# Reading a nanobody's interface with Holliday junction resolvase

The starting design was a nanobody (VHH) set against Holliday junction resolvase, with all three of its CDRs meeting the target. The structures were modeled, so read every effect on binding as a prediction rather than a measurement.

Target sequence: MEDDWTHHGKVRAREAGGELTLVVDGLTTQGKYYKPLIYEFFRKSWRGSRPAWGEFSVEIGMEYVGEPPWMDLDNLAKALLDAIKGYAFHDDAQVARLLVERRPGERERIIIQVRKLNSNLMRRTLEG

Starting nanobody: QVQLQESGGGLVQPGGSLRLSCAASGSISSILGMGWYRQPPGKQREWVATIVGEDYAEYADSVKGRFAISRDNAKNTVYLQMNDLKPEDTAVYYCNADGSRRKSWGQGTQVTVSS

This is the structural model for those sequences.
């Protein structure tokens, strides 16, 4: 069985069940590095879905080994959202739900999960 | 831990060329970018070039068009090709790597450009 990931360098991605999952195999305190890495992947290798309008849920996990890196999660999220803008969705304003967390893992990496939201579901959650 | 070892420095005449190498070892699997800095005599360390991913490179204005940064991922090595060298390029050149930790630095390699 072959995996269904698209790979380019340190970046890989797949779509399953209406969700785009993108993985960067590494971490850096230099947030500006994520944009060129992710752009290189999308421009050179990605053949999946195109950006769409509507609202999106974005979940970002930073996996680390040992002690957590010194970086602000909000700065990380801003860098990563900017890096996937134009490929996952058209504009950051389309992100209606954002979760960012750091957690221990087996290797250092960033995991980004992007899913288009149903507006009825989003309204139901907020009213709940 | 990341260990960085620079090599390739030396004495060269103005207009000459040198190629610096930076070999990385240790915990390198998660490093996303590497670069070069230099410290001219009596001055602060200054940024020269950075490479990210396969071939995305940025350069300080003072070296654009004369220097080229590249990498060989199989050897975990980053190179700095320095052409049309000028006396003001005289410095100790340091390789750096930025991963999940603070910057890692090598010990430096001396480049001297003089007649």
């Amino acid at each position: 069985m072959e995996d269904d990931w698209t790979h380019h360098g340190k970046v890989r991605a797949r779509e399953a069940g209406g969700e785009l999952t993108l993985v960067v195999d590494g971490l850096t305190t230099q947030g500006k590095y994520y944009k060129p890495l992710i752009y290189e992947f999308f421009r050179k290798s990605w053949r999946g879905s195109r950006p769409a309008w509507g609202e999106f849920s974005v979940e970002i996990g930073m996996e680390y080994v040992g002690e957590p890196p010194w970086m602000d999660l909000d700065n990380l999220a801003k860098a990563l959202l900017d890096a996937i803008k134009g490929y996952a969705f058209h504009d950051d304003a389309q992100v209606a739900r954002l979760l960012v967390e750091r957690r221990p893992g087996e290797r250092e990496r960033i995991i980004i999960q992007v899913r288009k939201l149903n507006s009825n579901l989003m309204r139901r959650t907020l009213e709940g | 831990q990341v260990q960085l070892q620079e090599s390739g420095g030396g004495l060269v005449q103005p207009g000459g060329s040198l190629r610096l190498s930076c070999a990385a070892s240790g915990s390198i699997s998660s490093i996303l970018g590497m670069g070069w800095y230099r410290q001219p005599p009596g001055k602060q360390r200054e940024w020269v070039a950075t490479i990210v991913g396969e071939d995305y490179a940025e350069y300080a204005d003072s070296v654009k068009g004369r220097f080229a940064i590249s990498r060989d991922n199989a050897k975990n090595t980053v190179y700095l090709q320095m052409n049309d060298l000028k006396p003001e390029d005289t410095a100790v050149y340091y390789c750096n790597a930025d991963g999940s930790r603070r910057k890692s630095w090598g010990q430096g390699t001396q480049v001297t450009v003089s007649s």

Numbering runs sequentially along each chain and follows no antibody scheme.

CDR1 lay along a target loop. The binder's Ser30 hydrogen-bonded to the target's Leu27 backbone and Glu108, while the binder's Leu32 nestled between that loop and a helix. CDR2 covered the target's helical Tyr33, Pro36 and Leu37, with the binder's Glu54 and Asp55 forming salt bridges to the target's Lys44. CDR3 ran past the target's Leu27, Thr29 and Gln30.

A script chose the mutations, and each variant was compared with the baseline, meaning the best design up to that point.

## 1. L32I

I'd call L32I a predicted loser for binding the target. In CDR1, leucine had contacted the target's Lys10, Val24, Gly26, Leu27, Thr28, Tyr34 and Leu37. Isoleucine kept Gly26, Thr28 and Leu37 and added Tyr33, but lost the rest, and the binder's Ser30 lost its hydrogen bonds. Isoleucine branches closer to the backbone, so shape was the likely problem.

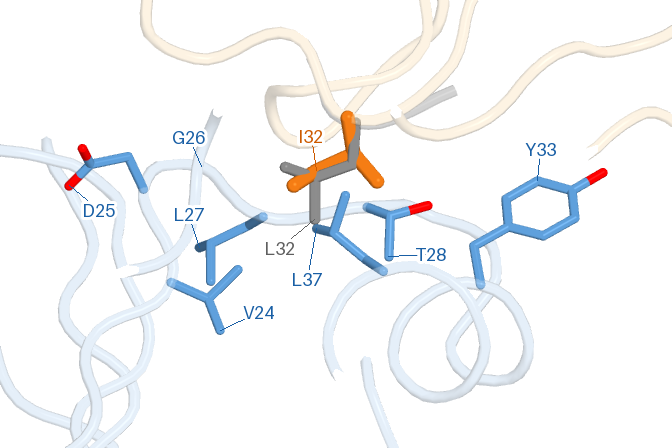
L32I beside the target's Val24, Gly26, Leu27, Thr28, Tyr33 and Leu37, with the old side chain gray, the new one orange and target residues blue. In every panel, a dashed line is a polar contact in that particular model; some don't hold up in repeat predictions, and the text doesn't count them.

## 2. K103E

K103E, when placed in the baseline, shifted predicted binding unfavorably. This CDR3 lysine had only grazed the target's Gln30, and glutamate grazed Thr29 and Gln30. The binder's Asp98 gained hydrogen bonds to the target's Thr29, while the binder's Ser30 lost its bonds to Leu27 and Glu108. The charge reversal may have acted indirectly, since the residue's own contacts explained little.

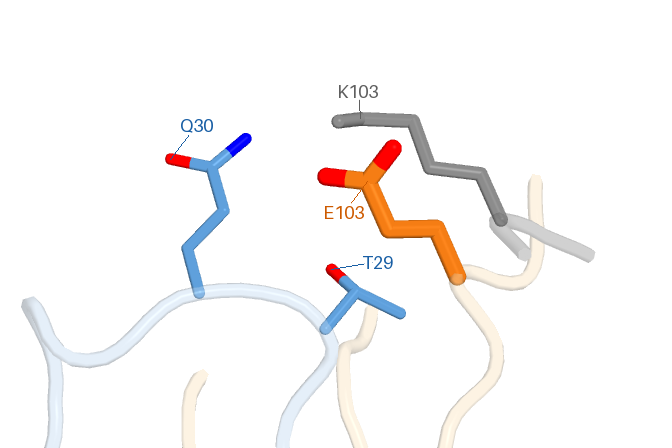
K103E with the target's Thr29 and Gln30.

## 3. S100G

The S100G variant was likely to bind the target less avidly than the baseline. Serine in CDR3 had rested against the target's Leu27 and Pro69 and hydrogen-bonded to Glu108. Glycine made only a backbone bond to Leu27, and the binder's Ser30 let go of both Leu27 and Glu108. Removing the hydroxyl and adding flexibility probably unsettled this shared polar patch.

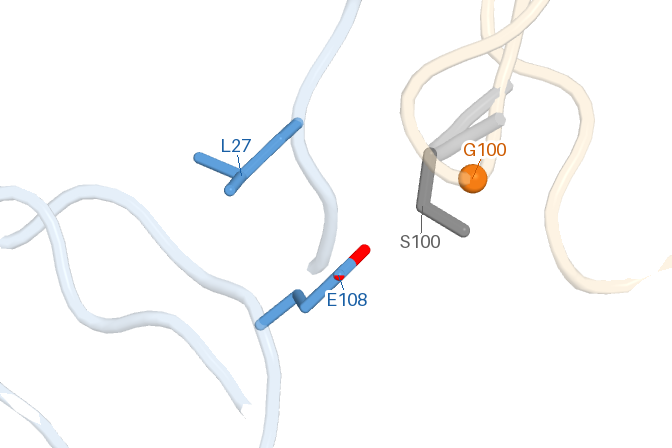
S100G with the target's Leu27 and Glu108, the old binder overlaid on the new pose.

## 4. V52K

The V52K variant's predicted grip on the target was far looser than before. Valine in CDR2 had sat against the target's Tyr33, Pro36 and Leu37. The lysine variant could not be placed reliably, so its contacts were unknown. A long, charged side chain was presumably a poor match for that hydrophobic helix face.

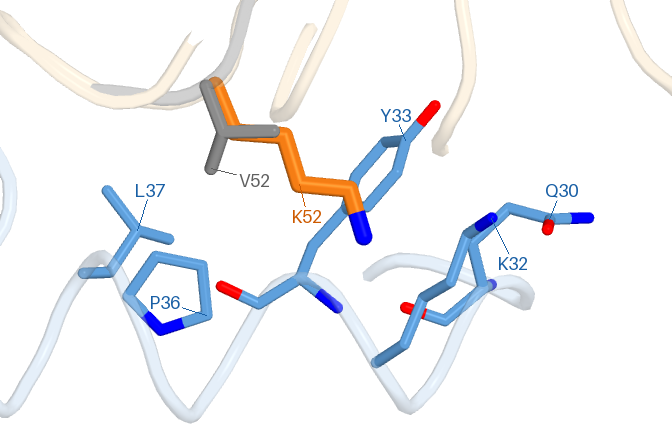
V52K overlaid on the earlier design's pose, with the target's Gln30, Lys32, Tyr33, Pro36 and Leu37.

## 5. S29G

I'd call S29G neutral for predicted binding. This CDR1 serine had hydrogen-bonded to the target's Lys10 through its backbone, and glycine did the same, suggesting that the side chain was dispensable. The binder's Arg101 also picked up a bond to the target's Val65 backbone, without evident benefit. The baseline kept serine.

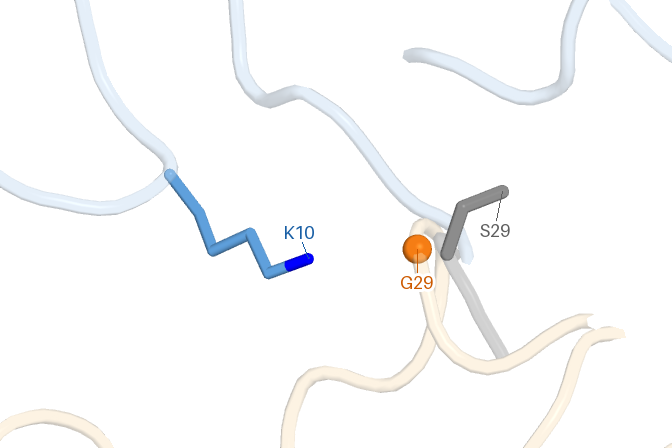
S29G with the target's Lys10.

## 6. R102G

R102G, when placed in the baseline, shifted predicted binding favorably. The CDR3 arginine had made no lasting contact with the target, and glycine only brushed its Thr29. The gains came nearby: the binder's Asp98 backbone bonded to the target's Thr28, and the binder's Arg101 bonded to the target's Pro68 backbone.

Glycine allows backbone angles that other residues resist, so it may have let CDR3 settle against the target. R102G was carried forward into the baseline.

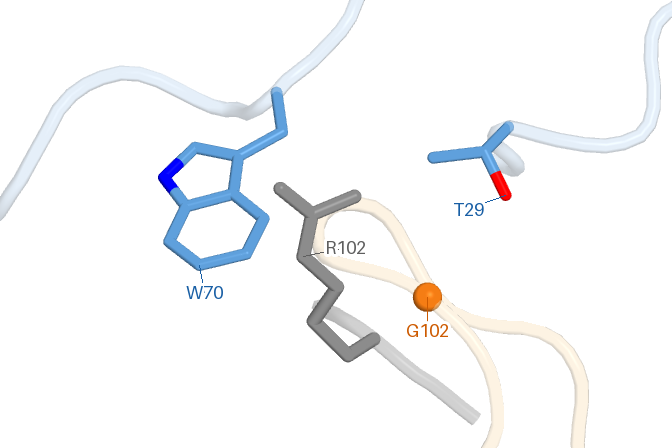
R102G with the target's Thr29 and Trp70.

## 7. T50F

The T50F variant was likely to bind the target more avidly than the baseline. Threonine in CDR2 had contacted only the target's Tyr33, whereas phenylalanine reached Lys32 as well. The binder's Val52 regained contact with the target's Pro36, although the binder's Arg101 lost its bond to Pro68.

An aromatic ring can cover both a tyrosine ring and the hydrocarbon stem of a lysine, which plausibly explained the gain. T50F joined R102G in the baseline.

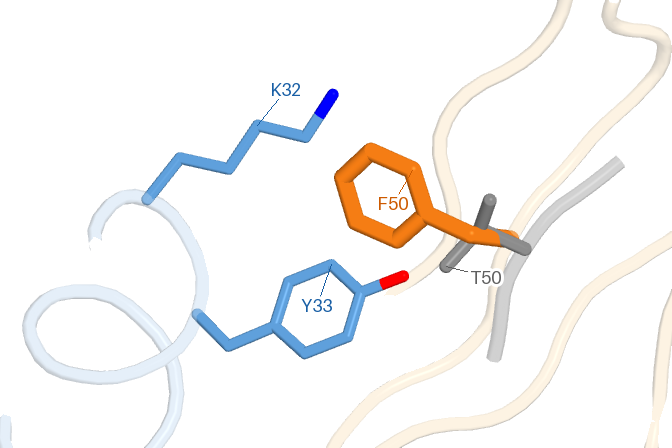
T50F with the target's Lys32 and Tyr33.

## 8. R101N

The R101N variant's predicted grip was no tighter or looser than before. In the baseline, this CDR3 arginine hydrogen-bonded to the backbone of the target's Val65 and Glu67. The shorter asparagine only skimmed Thr29, Pro69 and Trp70, while the binder's Ser100 gained a backbone bond to the target's Leu27. Arginine's bonds were apparently replaceable, at least with another polar residue there. The baseline kept arginine.

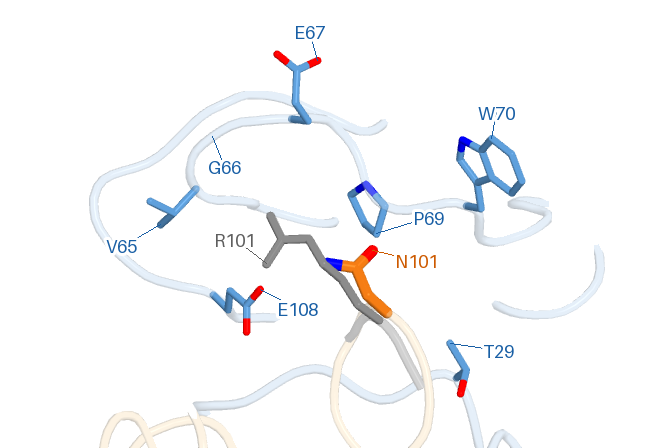
R101N with the target's Thr29, Val65, Glu67, Pro69 and Trp70.

## 9. I28Y

I'd call I28Y neutral for predicted binding. Isoleucine and tyrosine alike made only glancing contact with the target's Lys10 from this CDR1 position. The binder's Arg101 regained its bond to the target's Pro68 backbone, but the larger ring itself seemed to find nothing to cover. The mutation was not kept.

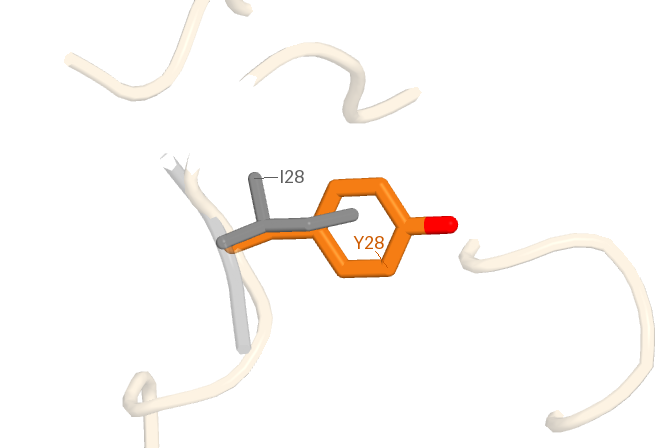
I28Y, with no target residue near enough to be drawn.

## 10. G99T

G99T, when placed in the baseline, left predicted binding where it was. Threonine preserved the backbone-to-backbone hydrogen bond that this CDR3 glycine had made with the target's Thr29, and the binder's Arg101 again reached the target's Pro68. There seemed to be room for a small side chain but no reward for it, and glycine stayed.

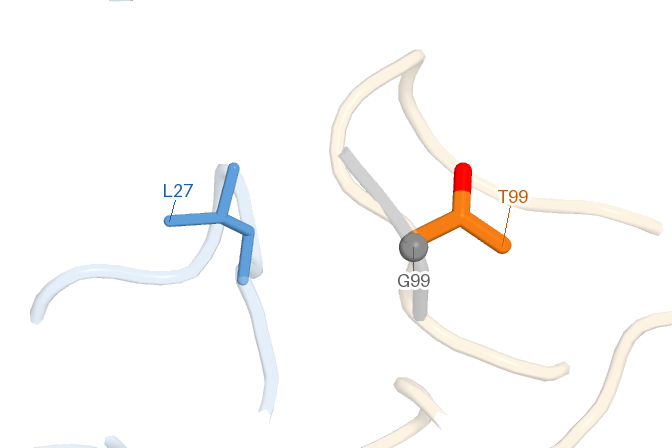
G99T with the target's Leu27.

## 11. R101L

The R101L variant was likely to bind the target much less avidly than the baseline. Arginine's bonds to the target's Val65 and Glu67 gave way to leucine contacts with Leu27 and Pro69 and a backbone bond to Glu108. The binder's Gly99 and Ser100 now bonded to the target's Leu27, while the binder's Ser30 lost both Leu27 and Glu108.

Asparagine had been tolerated, so losing arginine was probably not the main cost. The hydrophobic replacement seemed to draw CDR3 into an arrangement that displaced CDR1's contacts.

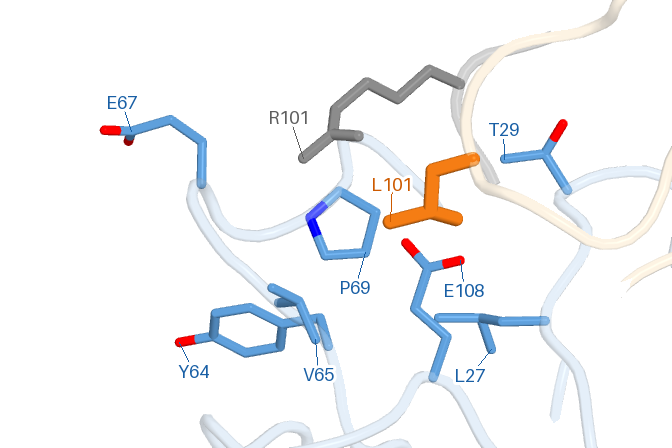
R101L with the target's Leu27, Val65, Glu67, Pro69 and Glu108.

## 12. S30K

The S30K variant's predicted grip was looser than before. Serine in CDR1 had paired its backbone with that of the target's Leu27 and hydrogen-bonded to Glu108. Lysine still leaned against Glu108 but made neither bond, and no salt bridge formed despite the opposite charges. It was probably too long for this spot.

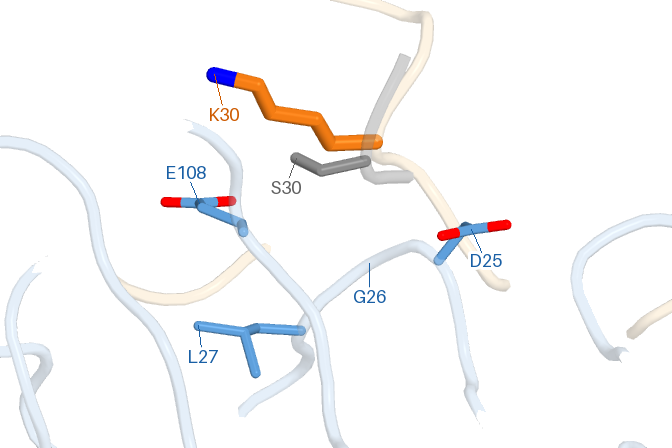
S30K with the target's Asp25, Gly26, Leu27 and Glu108.

## 13. L32V

I'd call L32V a predicted loser for binding the target. Valine contacted the target's Gly26, Leu27, Thr28 and Tyr33 but gave up leucine's contacts with Lys10, Val24, Tyr34 and Leu37. Some hydrogen bonds appeared elsewhere, while those from the binder's Ser30 to Leu27 and from its Glu54 to His8 disappeared. Like isoleucine, valine branches early and seemed unable to fill the pocket as leucine did.

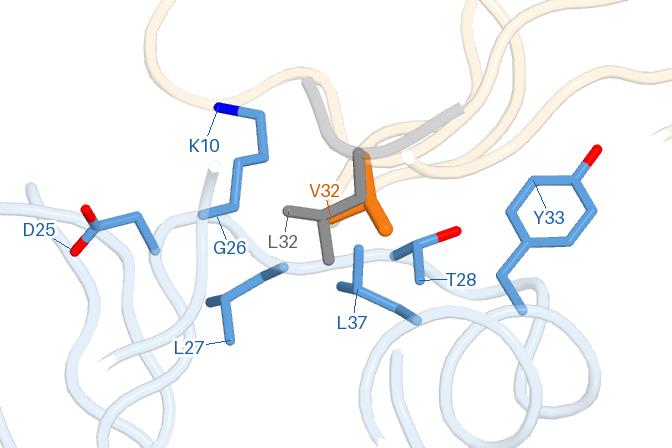
L32V with the target's Lys10, Gly26, Leu27, Thr28, Tyr33 and Leu37.

## 14. S30N

S30N, when placed in the baseline, shifted predicted binding unfavorably. Serine's bonds to the target's Leu27 and Glu108 vanished, leaving asparagine in faint contact with those residues and with Lys10, Asp25 and Gly26. Together with the lysine result, this suggested that polarity was not enough and that serine's small size mattered.

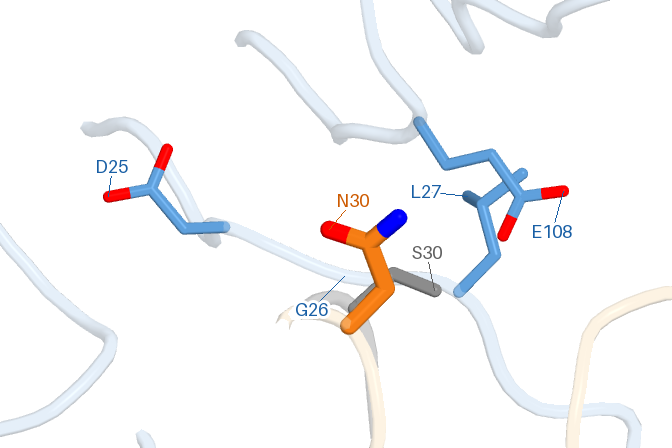
S30N with the target's Asp25, Gly26, Leu27 and Glu108.

## 15. L32F

The L32F variant was likely to bind the target less avidly than the baseline. Phenylalanine kept all of leucine's partners and added the target's Tyr33. However, the binder's Ser29 lost its bond to Lys10, its Ser30 lost those to Leu27 and Glu108, and its Lys103 came near the target's like-charged Lys32.

The ring may have propped CDR1 out of position. Isoleucine, valine and phenylalanine had all broken the backbone bond between the binder's Ser30 and the target's Leu27, suggesting that leucine's fit helped align the loop.

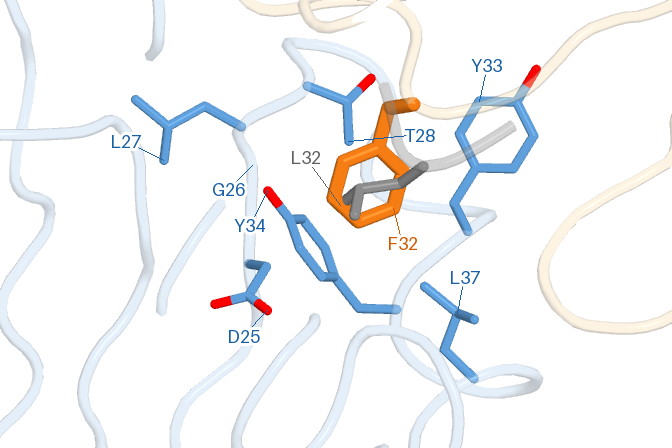
L32F with the target's Gly26, Leu27, Thr28, Tyr33, Tyr34 and Leu37.

## 16. G53L

The G53L variant's predicted grip was looser than before. Glycine in CDR2 had lightly touched the target's Leu37 and Glu40, and leucine pressed against these plus His8 and Gly9. Next door, the binder's Glu54 lost its hydrogen bonds to the target's His8 and Glu40. The added bulk seemed to cost more than it gained, even though it also eased a like-charge approach between those glutamates.

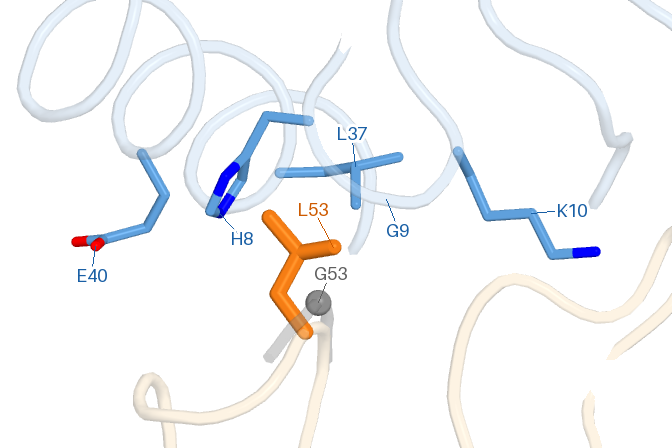
G53L with the target's His8, Gly9, Leu37 and Glu40.

## 17. G53R

I'd call G53R a predicted loser for binding the target, by a wide margin. Arginine lay against the target's Leu37 but formed no salt bridge with Glu40, which glycine had grazed. The binder's Glu54 again lost its bonds to His8 and Glu40, and its Ser30 lost the backbone bond to Leu27. As with leucine, there was probably too little room, and an unpaired charge may have added to the cost.

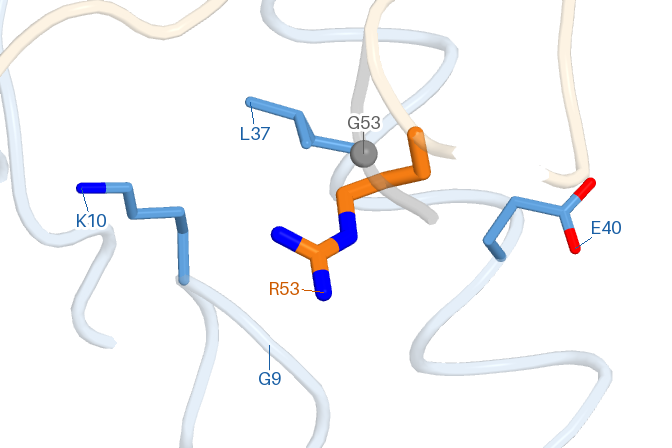
G53R with the target's Gly9, Lys10, Leu37 and Glu40.

## 18. R101V

R101V, when placed in the baseline, shifted predicted binding very unfavorably. Valine lost arginine's bonds to the target's Val65 and Glu67 and found no stable contact of its own. The binder's Ser30 and Asp98 also lost their backbone bonds to the target's Leu27 and Thr28, respectively. With asparagine tolerated and both leucine and valine costly, this CDR3 position appeared to need a polar residue.

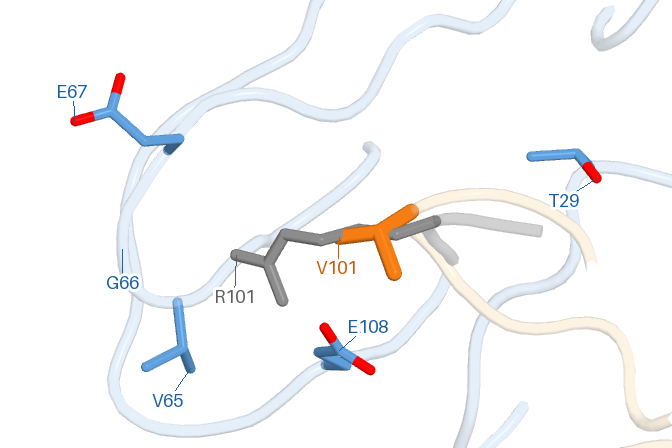
R101V with the target's Thr29, Val65, Gly66, Glu67 and Glu108.

## The best design

The best design carried R102G and T50F. It was predicted to bind far better than the starting nanobody, and its interface was modeled with confidence.

Final nanobody: QVQLQESGGGLVQPGGSLRLSCAASGSISSILGMGWYRQPPGKQREWVAFIVGEDYAEYADSVKGRFAISRDNAKNTVYLQMNDLKPEDTAVYYCNADGSRGKSWGQGTQVTVSS

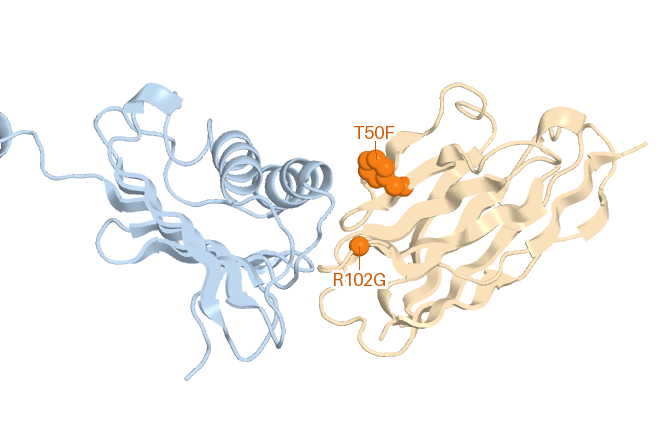
The whole final complex, with the target pale blue, the binder pale orange and side chains that differ from the start as orange spheres.

## What this target wants from a binder

The predictions favored a close hydrophobic fit at the target's helix and neighboring loop. That meant leucine at binder position 32, valine at 52 against the target's Tyr33, Pro36 and Leu37, and phenylalanine at 50 over the target's Lys32 and Tyr33.

Around that core, they favored serines at binder positions 30 and 100, both bonding to the target's Glu108. The binder's Ser30 also paired with the target's Leu27 backbone, a bond missing from most variants predicted to bind more weakly. Glycine was preferred at 53, probably leaving the binder's Glu54 free to reach the target's His8 and Glu40. Glu54 and Asp55 also paired with the target's Lys44, though neither was mutated. In CDR3, the models favored glycine at 102 and a polar residue at 101, while binder positions 28, 29 and 99 each tolerated the substitution tried.

The predictions argued against lysine at binder position 52, bulk at 53, larger side chains at 30, early-branching or aromatic replacements at 32, glycine at 100, aliphatic residues at 101 and glutamate at 103. Extra contact tended to help only when the surrounding backbone hydrogen bonds to the target's Leu27 loop and Glu40 survived.